The target was a Nudix hydrolase domain-containing protein from Alphaproteobacteria.

Target sequence: MTGGPTTEAFHGAKVAILSGDSVVSLLRDDRPDIPWPGWWDLPGGGREGTESPEDTVIREVREETGLILAADRLFHRAAYDLPNGRGIFFAARWPGLRDADLALGEEGRRLILMPVTDFLSRPDVIPHFQDRLRRALG

Starting nanobody, numbered sequentially along the chain: QVQLVESGGGLVQPGGSLRLSCAASGFTFSEAELTWVRQAPGKGPEWIAVIVGDRPFPRTDSTKGRFTISRDNAKNTLYLQMTSLKPEDTALYYCAKYEEHDWKSVYRGPGTQVTVSS

In silico complex, binder last:
């Protein structure tokens, strides 16, 4: 139970932050003890405390990219029932972002604005996020 | 509740083959992302391969194409076909269920021991 003012059950949330034809993408550490080592991922992560899904992605984006994502940039929200709980997938528009605006956090080894066409087609992007971004753009 | 139970391990000679099985229950198997992980004595866990739907994503540098992940949705069973086994493949092999939104919440079975020795 997440307590308090929210009753929405979810375990984690991710966000595709779009800037023009690019998406903020995070390259996972290439370590043998984690899933999807060295694959491209989106910002996001697990719920902490009684956070809403929006609060989770805003916190994770700050931690992972240094960006302060305003909730009103979110234009897409979809829920996905996963075996360990519900995941929430967001998309946001943030025109005018540059690589210099991104600050890599403690996790991952690279943070870039990847062309959306590359993100959707590369064999080393986590495939669930390819599918979900396609649906958000559709 | 999620349950994962591995089998098929054992003692095998170098160059031999084994097929590991992971019987799964407590979730919609056909939609799940499923992973094989191994842990050799005194070492950390090593990610081997993941299957998403029917698409395998092996970690080729550690196994050099010798291991194949697959699934049988009718039997709710994940497989790891291992060939050309080497002594360095000796490890406890787990199947695992990984969630994209919570990297720390991994459901794992107790594992099955593979020992590659003369």
């Amino acid at each position: 139970m997440t307590g308090g003012p929210t009753t929405e059950a979810f375990h984690g949330a991710k966000v595709a932050i779009l800037s023009g034809d690019s998406v903020v993408s995070l390259l996972r550490d290439d370590r043998p003890d984690i899933p999807w080592p060295g694959w491209w991922d989106l910002p996001g992560g697990g719920r902490e405390g009684t956070e809403s899904p929006e609060d989770t992605v805003i916190r994770e984006v700050r931690e992972e990219t240094g960006l302060i994502l305003a909730a009103d940039r979110l234009f897409h929200r979809a829920a996905y029932d996963l075996p360990n709980g519900r995941g929430i997938f967001f998309a946001a528009r943030w025109p005018g972002l540059r690589d210099a605006d991104l600050a890599l956090g403690e996790e991952g080894r690279r943070l870039i604005l990847m062309p959306v066409t590359d993100f959707l087609s590369r064999p080393d992007v986590i495939p669930h996020f390819q599918d979900r971004l396609r649906r958000a753009l559709g | 509740q999620v349950q994962l139970v591995e089998s098929g391990g054992g003692l095998v000679q170098p160059g031999g083959s084994l097929r590991l099985s992971c019987a799964a229950s407590g979730f919609t198997f056909s939609e799940a992302e499923l992973t094989w992980v191994r842990q050799a004595p005194g070492k950390g866990p090593e990610w081997i391969a993941v299957i998403v739907g029917d698409r395998p994503f092996p970690r080729t540098d550690s196994t050099k194409g010798r291991f194949t992940i697959s699934r049988d949705n009718a039997k709710n069973t994940l497989y790891l076909q291992m060939t050309s086994l080497k002594p360095e493949d000796t490890a406890l092999y787990y199947c695992a269920k990984y969630e994209e939104h919570d990297w720390k919440s991994v459901y794992r079975g107790p594992g099955t021991q593979v020992t590659v020795s003369s």

All structures and binding changes were predicted by a computational model, and none was measured.

## Step 1: Trp103 to Gln

In the starting template, Trp103 of the binder's CDR3 lay against the target's Arg28, Trp36, Asp41 and Ile126. The predicted affinity of the Gln variant, set against the template, came out behind. The model could not place it reliably, but glutamine probably covered too little of the surface that the indole ring had occupied.

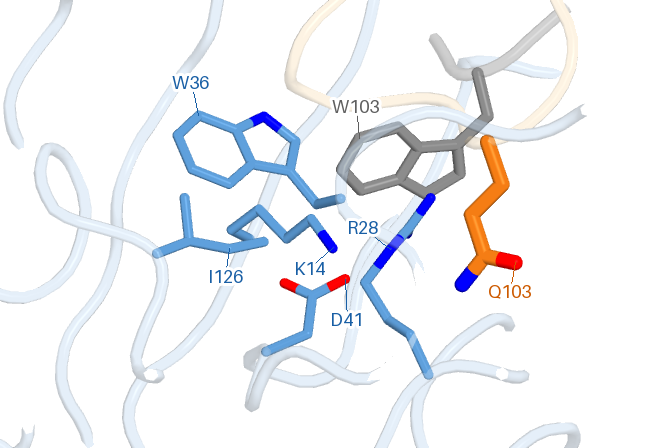
Trp103 to Gln, with the old side chain gray, the new one orange, and target residues including Arg28, Trp36 and Asp41 blue. In every panel, a dashed line is a polar contact in that particular model; the text counts only contacts that most of the models share.

## Step 2: Phe57 to Trp

Phe57 in CDR2 touched the target's Trp36, Trp39 and Pro127. The Trp variant's modelled affinity sank below the template's. Its binding geometry was uncertain, though the larger ring may have fitted poorly among these bulky neighbours.

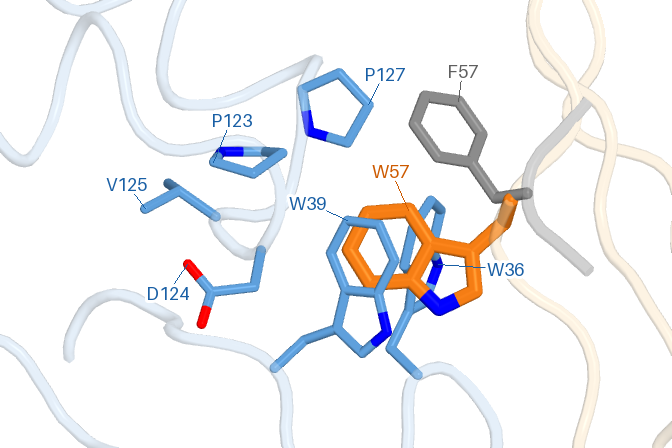
Phe57 to Trp, laid onto the template's pose, near target Trp36, Trp39 and Pro127.

## Step 3: Tyr107 to His

Tyr107 in CDR3 rested against target Asn84. The computed binding call for histidine here was a loss. No dependable structure emerged, so poorer coverage of Asn84 by the smaller ring was only a possible explanation.

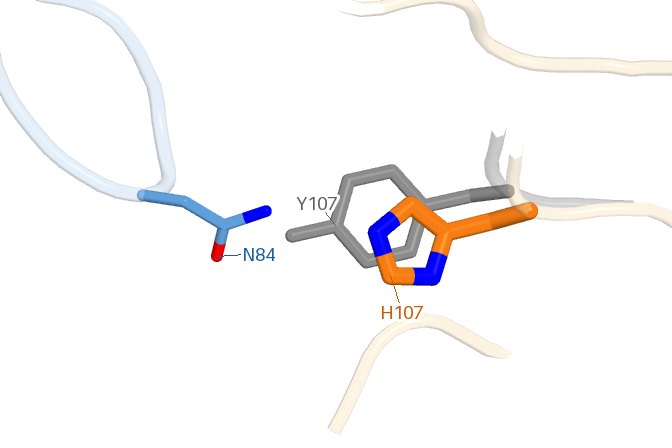
Tyr107 to His beside target Asn84.

## Step 4: Glu100 to Leu

Glu100 in CDR3 contacted the target's Leu82 and His128 and formed a salt bridge with its Arg132. With leucine, the interface was predicted to become neither stronger nor weaker, and the template was kept.

Leu100 retained only the His128 contact. Elsewhere, binder Glu99 gained a hydrogen bond to target Asn84, and binder Phe27 left target Pro83. The salt bridge appeared to be replaceable.

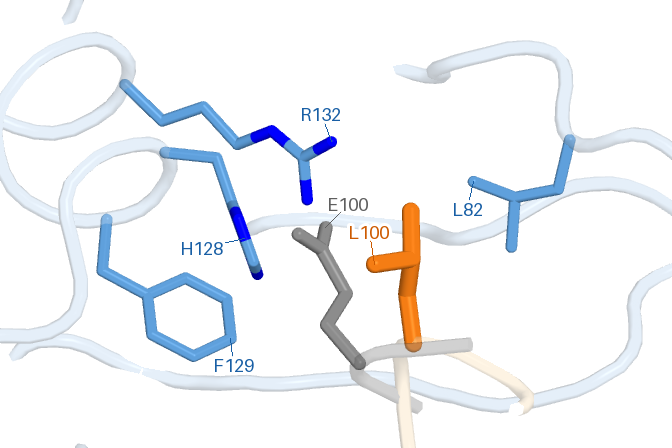
Glu100 to Leu among target Leu82, His128, Phe129 and Arg132.

## Step 5: Asp102 to Glu

Asp102 in CDR3 had no consistent contact with the target. The predicted outcome for glutamate, compared with the template, was a loss. The variant's placement was unresolved, and contacts did not explain the result. Since the charge was unchanged, side-chain length may have mattered to the loop's shape.

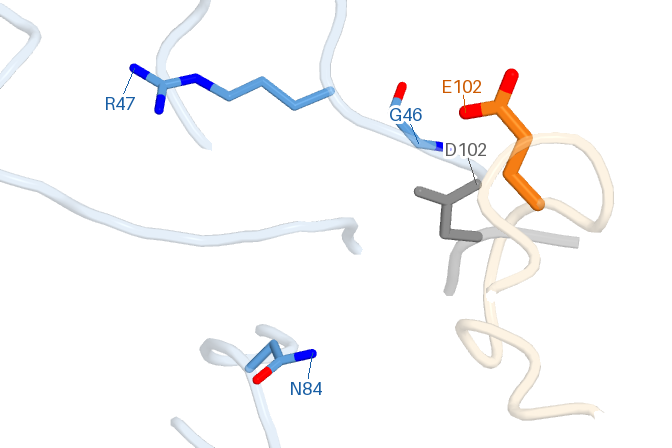
Asp102 to Glu near target Gly46, Arg47 and Asn84.

## Step 6: Tyr98 to Ile

Tyr98 in CDR3 leaned on target Pro35. The Ile variant came out behind the template in computed affinity. It yielded no trustworthy arrangement, but aromatic rings often sit well against proline, and isoleucine may have lacked the necessary flat face.

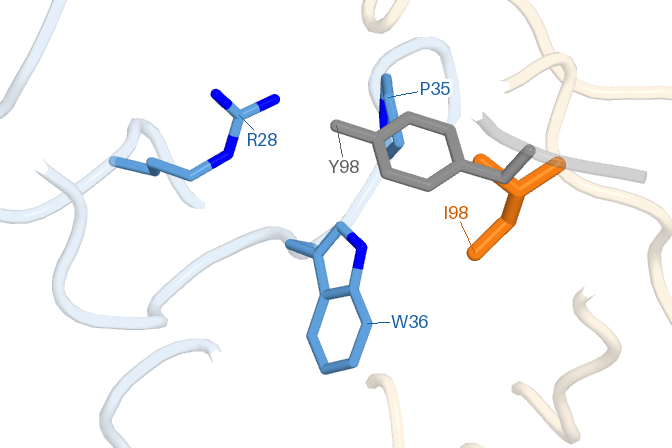
Tyr98 to Ile near target Arg28, Pro35 and Trp36.

## Step 7: Glu33 to Leu

Glu33 in CDR1 hydrogen-bonded to the target's Trp36 and His128 and also lay against that tryptophan. The Leu variant's expected affinity fell below the template's. Its contacts could not be assigned, but a leucine side chain cannot form hydrogen bonds, which was the likely cost.

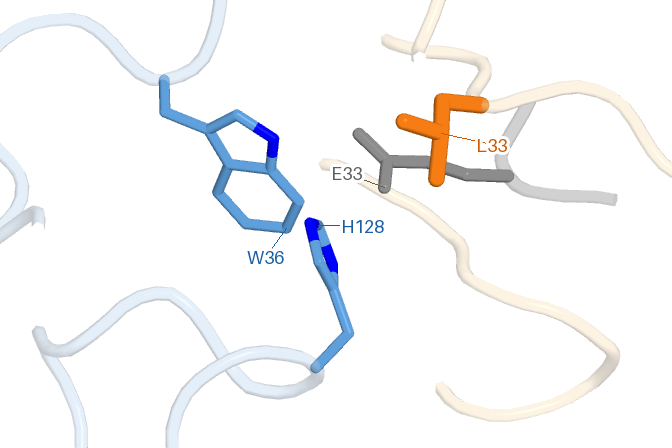
Glu33 to Leu beside target Trp36 and His128.

## Step 8: Trp103 to Pro

This change put proline in place of the CDR3 tryptophan that touched target Arg28, Trp36, Asp41 and Ile126. The modelled binding call was a loss. The complex was too uncertain to inspect. Proline presumably gave up the indole's broad contact and may also have constrained the backbone.

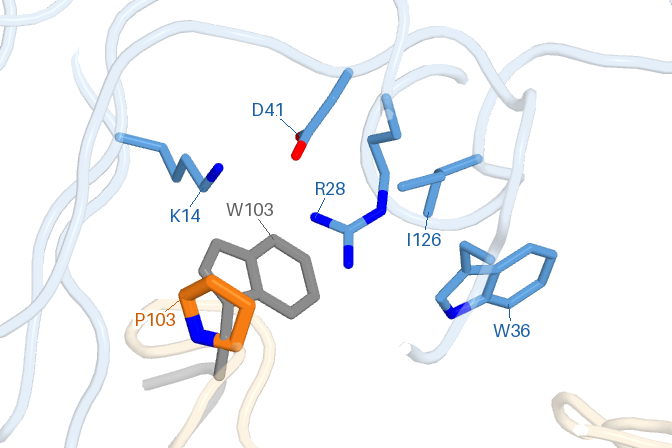
Trp103 to Pro among target Arg28, Trp36, Asp41 and Ile126.

## Step 9: Pro58 to Tyr

Pro58 in CDR2 made no lasting contact with the target. With tyrosine there, the interface was predicted to become stronger, and this variant replaced the starting design as the template.

Tyr58 had no regular target partner either, but binder Glu33 now pressed against target His128, and binder Trp47 against target Trp36. The benefit was probably indirect, perhaps because removing proline let the nearby backbone settle differently.

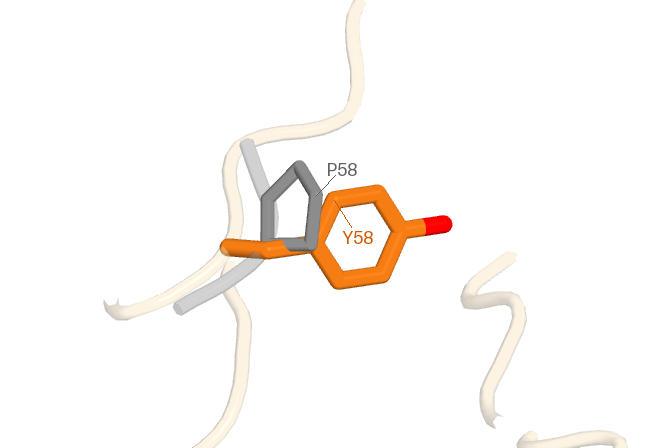
Pro58 to Tyr, with no target residue close enough to be drawn.

## Step 10: Asp102 to Leu

In the new template, binder Asp102 touched target Gly46. The computed outcome for leucine, relative to that template, was a large loss. The model found no clear way to seat the variant. Together with the glutamate result, this suggested that the position needed a side chain both short and polar.

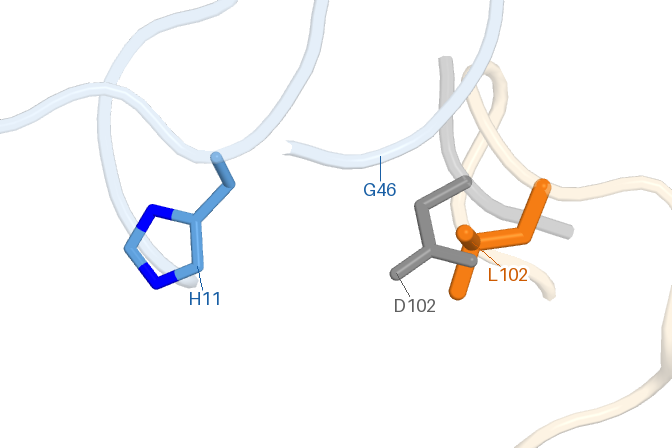
Asp102 to Leu near target His11 and Gly46.

## Step 11: His101 to Asp

His101 in CDR3 lay on the target's strand residues Gly12, Ala13, Lys14 and Gly87 and hydrogen-bonded to its Arg132. The Asp variant's predicted affinity came out about even with the template's, so histidine stayed.

Asp101 kept Gly12 and Lys14 and formed a salt bridge with Arg132, while binder Arg55 paired with target Asp131. The added charge pairing may have offset the reduced packing.

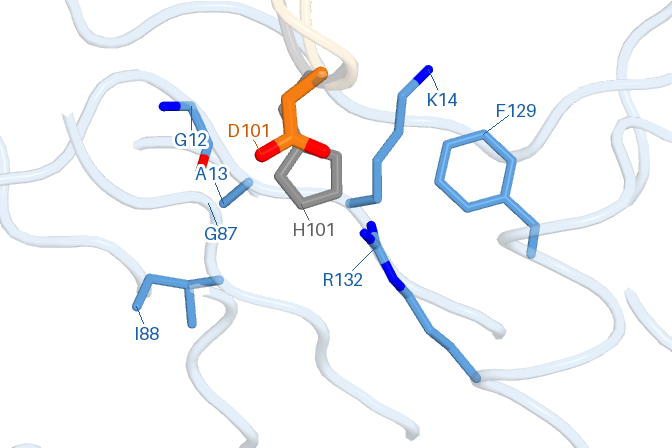
His101 to Asp among target Gly12, Ala13, Lys14, Gly87 and Arg132.

## Step 12: Ala32 to Gly

Ala32 in CDR1 only grazed target Pro83. The Gly variant's modelled affinity rose above the template's, and the change was carried forward.

Gly32 had no persistent contact of its own. Binder Val2 reached target Pro83, binder Arg55 formed a salt bridge with target Asp131, and binder His101 met target His11. Meanwhile, binder Glu100, His101 and Asp102 lost touch with target Leu82, Gly87 and Gly46, respectively. Glycine's flexibility may have allowed this readjustment, though no single contact explained the gain.

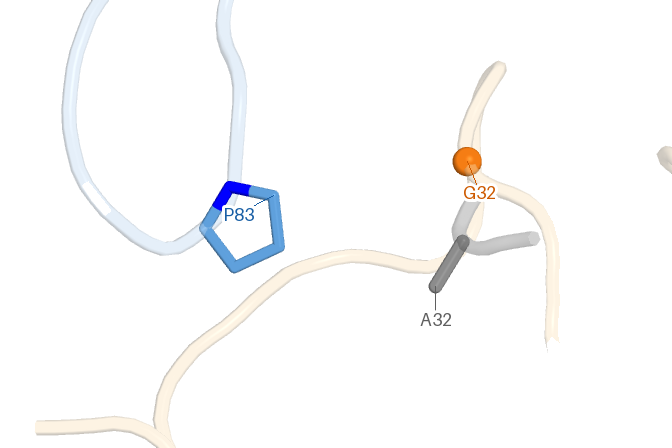
Ala32 to Gly beside target Pro83.

## Step 13: Glu100 to Ile

Binder Glu100 now touched target His128 and still held its salt bridge to target Arg132. The predicted binding call for isoleucine was a gain, and the variant became the template.

Ile100 nestled against the target's helical His128 and Phe129. Binder His101 exchanged target His11 and Gly45 for Lys14, Tyr80 and Gly87, and binder Arg55 lost its salt bridge. Nonpolar contact with Phe129 plausibly outweighed the lost charge pairs. Leucine had missed that ring and brought no predicted gain, so isoleucine's branching may have mattered, although the two were tried on different templates.

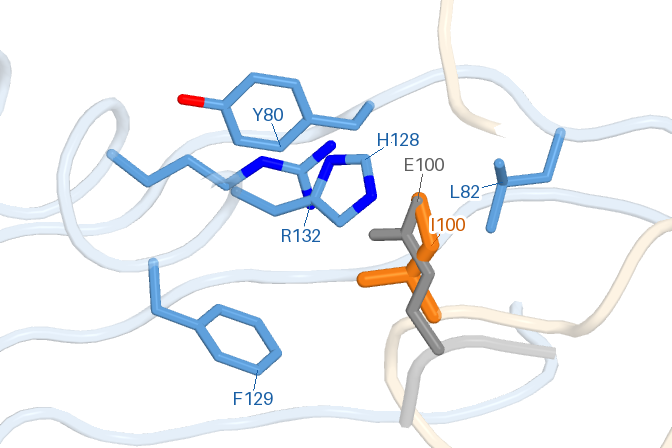
Glu100 to Ile among target Tyr80, Leu82, His128, Phe129 and Arg132.

## Step 14: Arg59 to Tyr

Arg59 in CDR2 ran alongside the target's Pro32 and Pro37. With tyrosine, the interface was predicted to become much weaker, and the change was dropped.

Tyr59 held neither proline. Binder Tyr58 and Glu99 picked up target Pro37 and Leu82, respectively, but binder Glu33 lost its hydrogen bond to target His128, binder Trp103 left target Phe129, and binder Lys104 lost its salt bridge to target Glu107. A rigid ring probably could not follow the target loop as flexible arginine had, and the disturbance seemed to spread.

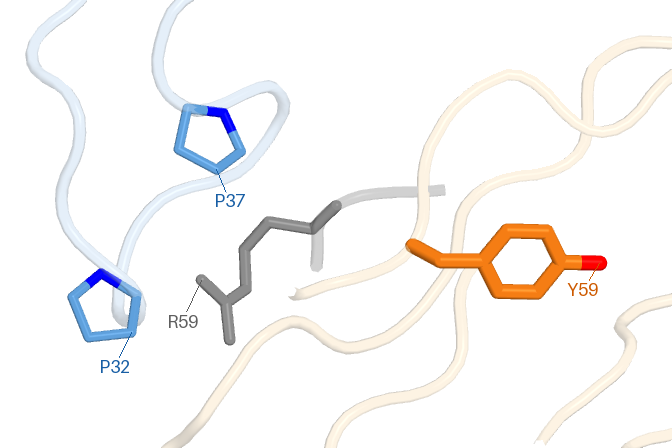
Arg59 to Tyr beside target Pro32 and Pro37.

## Step 15: Tyr98 to Asn

Binder Tyr98 still rested on target Pro35. Against the template, the computed outcome for asparagine was a large loss, so tyrosine was retained.

Asn98 also touched Pro35, but the binder shifted. Its Trp47 lost a backbone hydrogen bond to target Pro32 and contact with target Ile34, and its Val52 left target Pro127. New contacts from binder Glu31, Pro45 and Ile100 apparently did not compensate. As with isoleucine at position 98, the missing aromatic ring seemed important, perhaps for holding the binder's orientation.

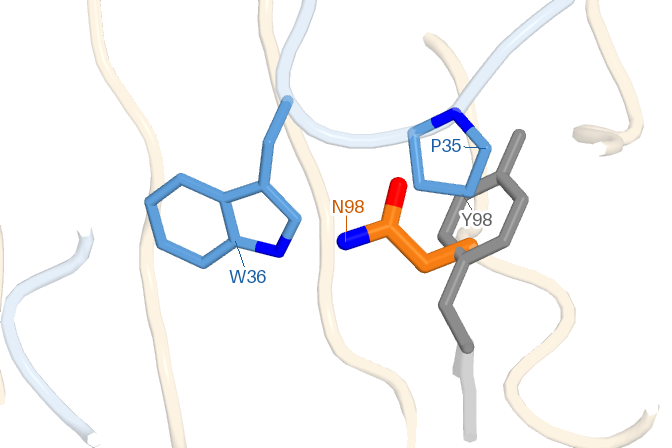
Tyr98 to Asn beside target Pro35 and Trp36.

## Step 16: Trp103 to Asp

In this template, binder Trp103 contacted the target's Arg28, Pro35, Trp36, Ile126 and Phe129 and hydrogen-bonded to its Asp41. The Asp variant's predicted affinity came out far behind, and the template stood.

Asp103 formed a salt bridge with Arg28 and kept Pro35, while binder Ile100 reached Trp36 and Ile126. Binder Val52, His101 and Lys104 parted from target Pro127, Tyr80 and Glu107, respectively. Like glutamine and proline, aspartate was probably too small for this site, even with a charge partner.

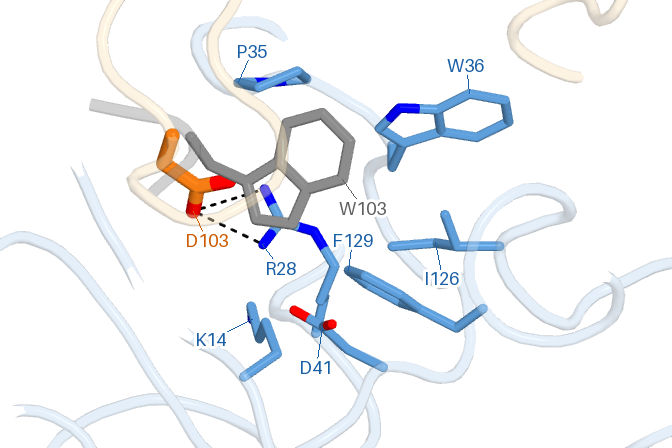
Trp103 to Asp among target Arg28, Pro35, Trp36, Asp41, Ile126 and Phe129.

## The resulting design

The best design combined Pro58 to Tyr, Ala32 to Gly and Glu100 to Ile. It was predicted to bind far better than the start, with a confidently modelled interface.

Final sequence: QVQLVESGGGLVQPGGSLRLSCAASGFTFSEGELTWVRQAPGKGPEWIAVIVGDRPFYRTDSTKGRFTISRDNAKNTLYLQMTSLKPEDTALYYCAKYEIHDWKSVYRGPGTQVTVSS

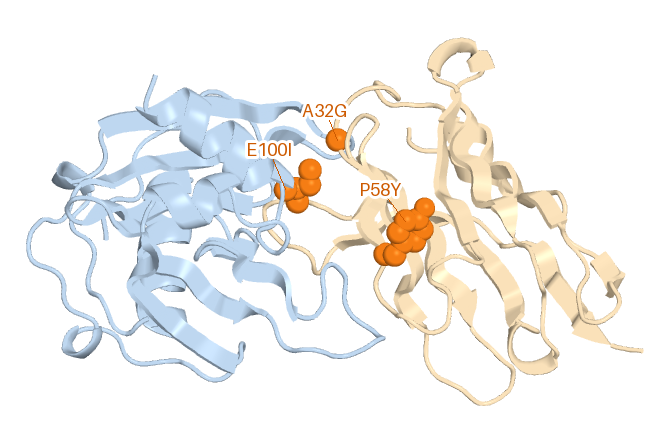
The whole final complex, with the target pale blue, the binder pale orange and the side chains that differ from the start as orange spheres.

## What the predictions favored

The favored binder gripped the target's loop from Pro32 to Pro37. Binder Trp47 supplied a backbone hydrogen bond and a broad ring, while binder Val50, Val52 and Phe57 gave target Trp36 nonpolar neighbours. Nearby on the binder, the predictions preferred a hydrogen-bonding glutamate at 33, a long, flexible arginine at 59 and an aromatic tyrosine at 98.

Further along CDR3, they favored tryptophan at 103, a short aspartate at 102, tyrosine at 107 and isoleucine at 100, the last facing target His128 and Phe129. Position 101 accepted histidine or aspartate, both polar partners for target Arg132, and binder Lys104 paired with target Glu107. Binder Gly32 and Tyr58 appeared to help indirectly.

On the binder, the predictions argued against shrinking the aromatics at 98, 103 or 107, enlarging Phe57 or Asp102, making Glu33 nonpolar, or exchanging Arg59 for tyrosine. They generally seemed to reward a close fit more than an added salt bridge.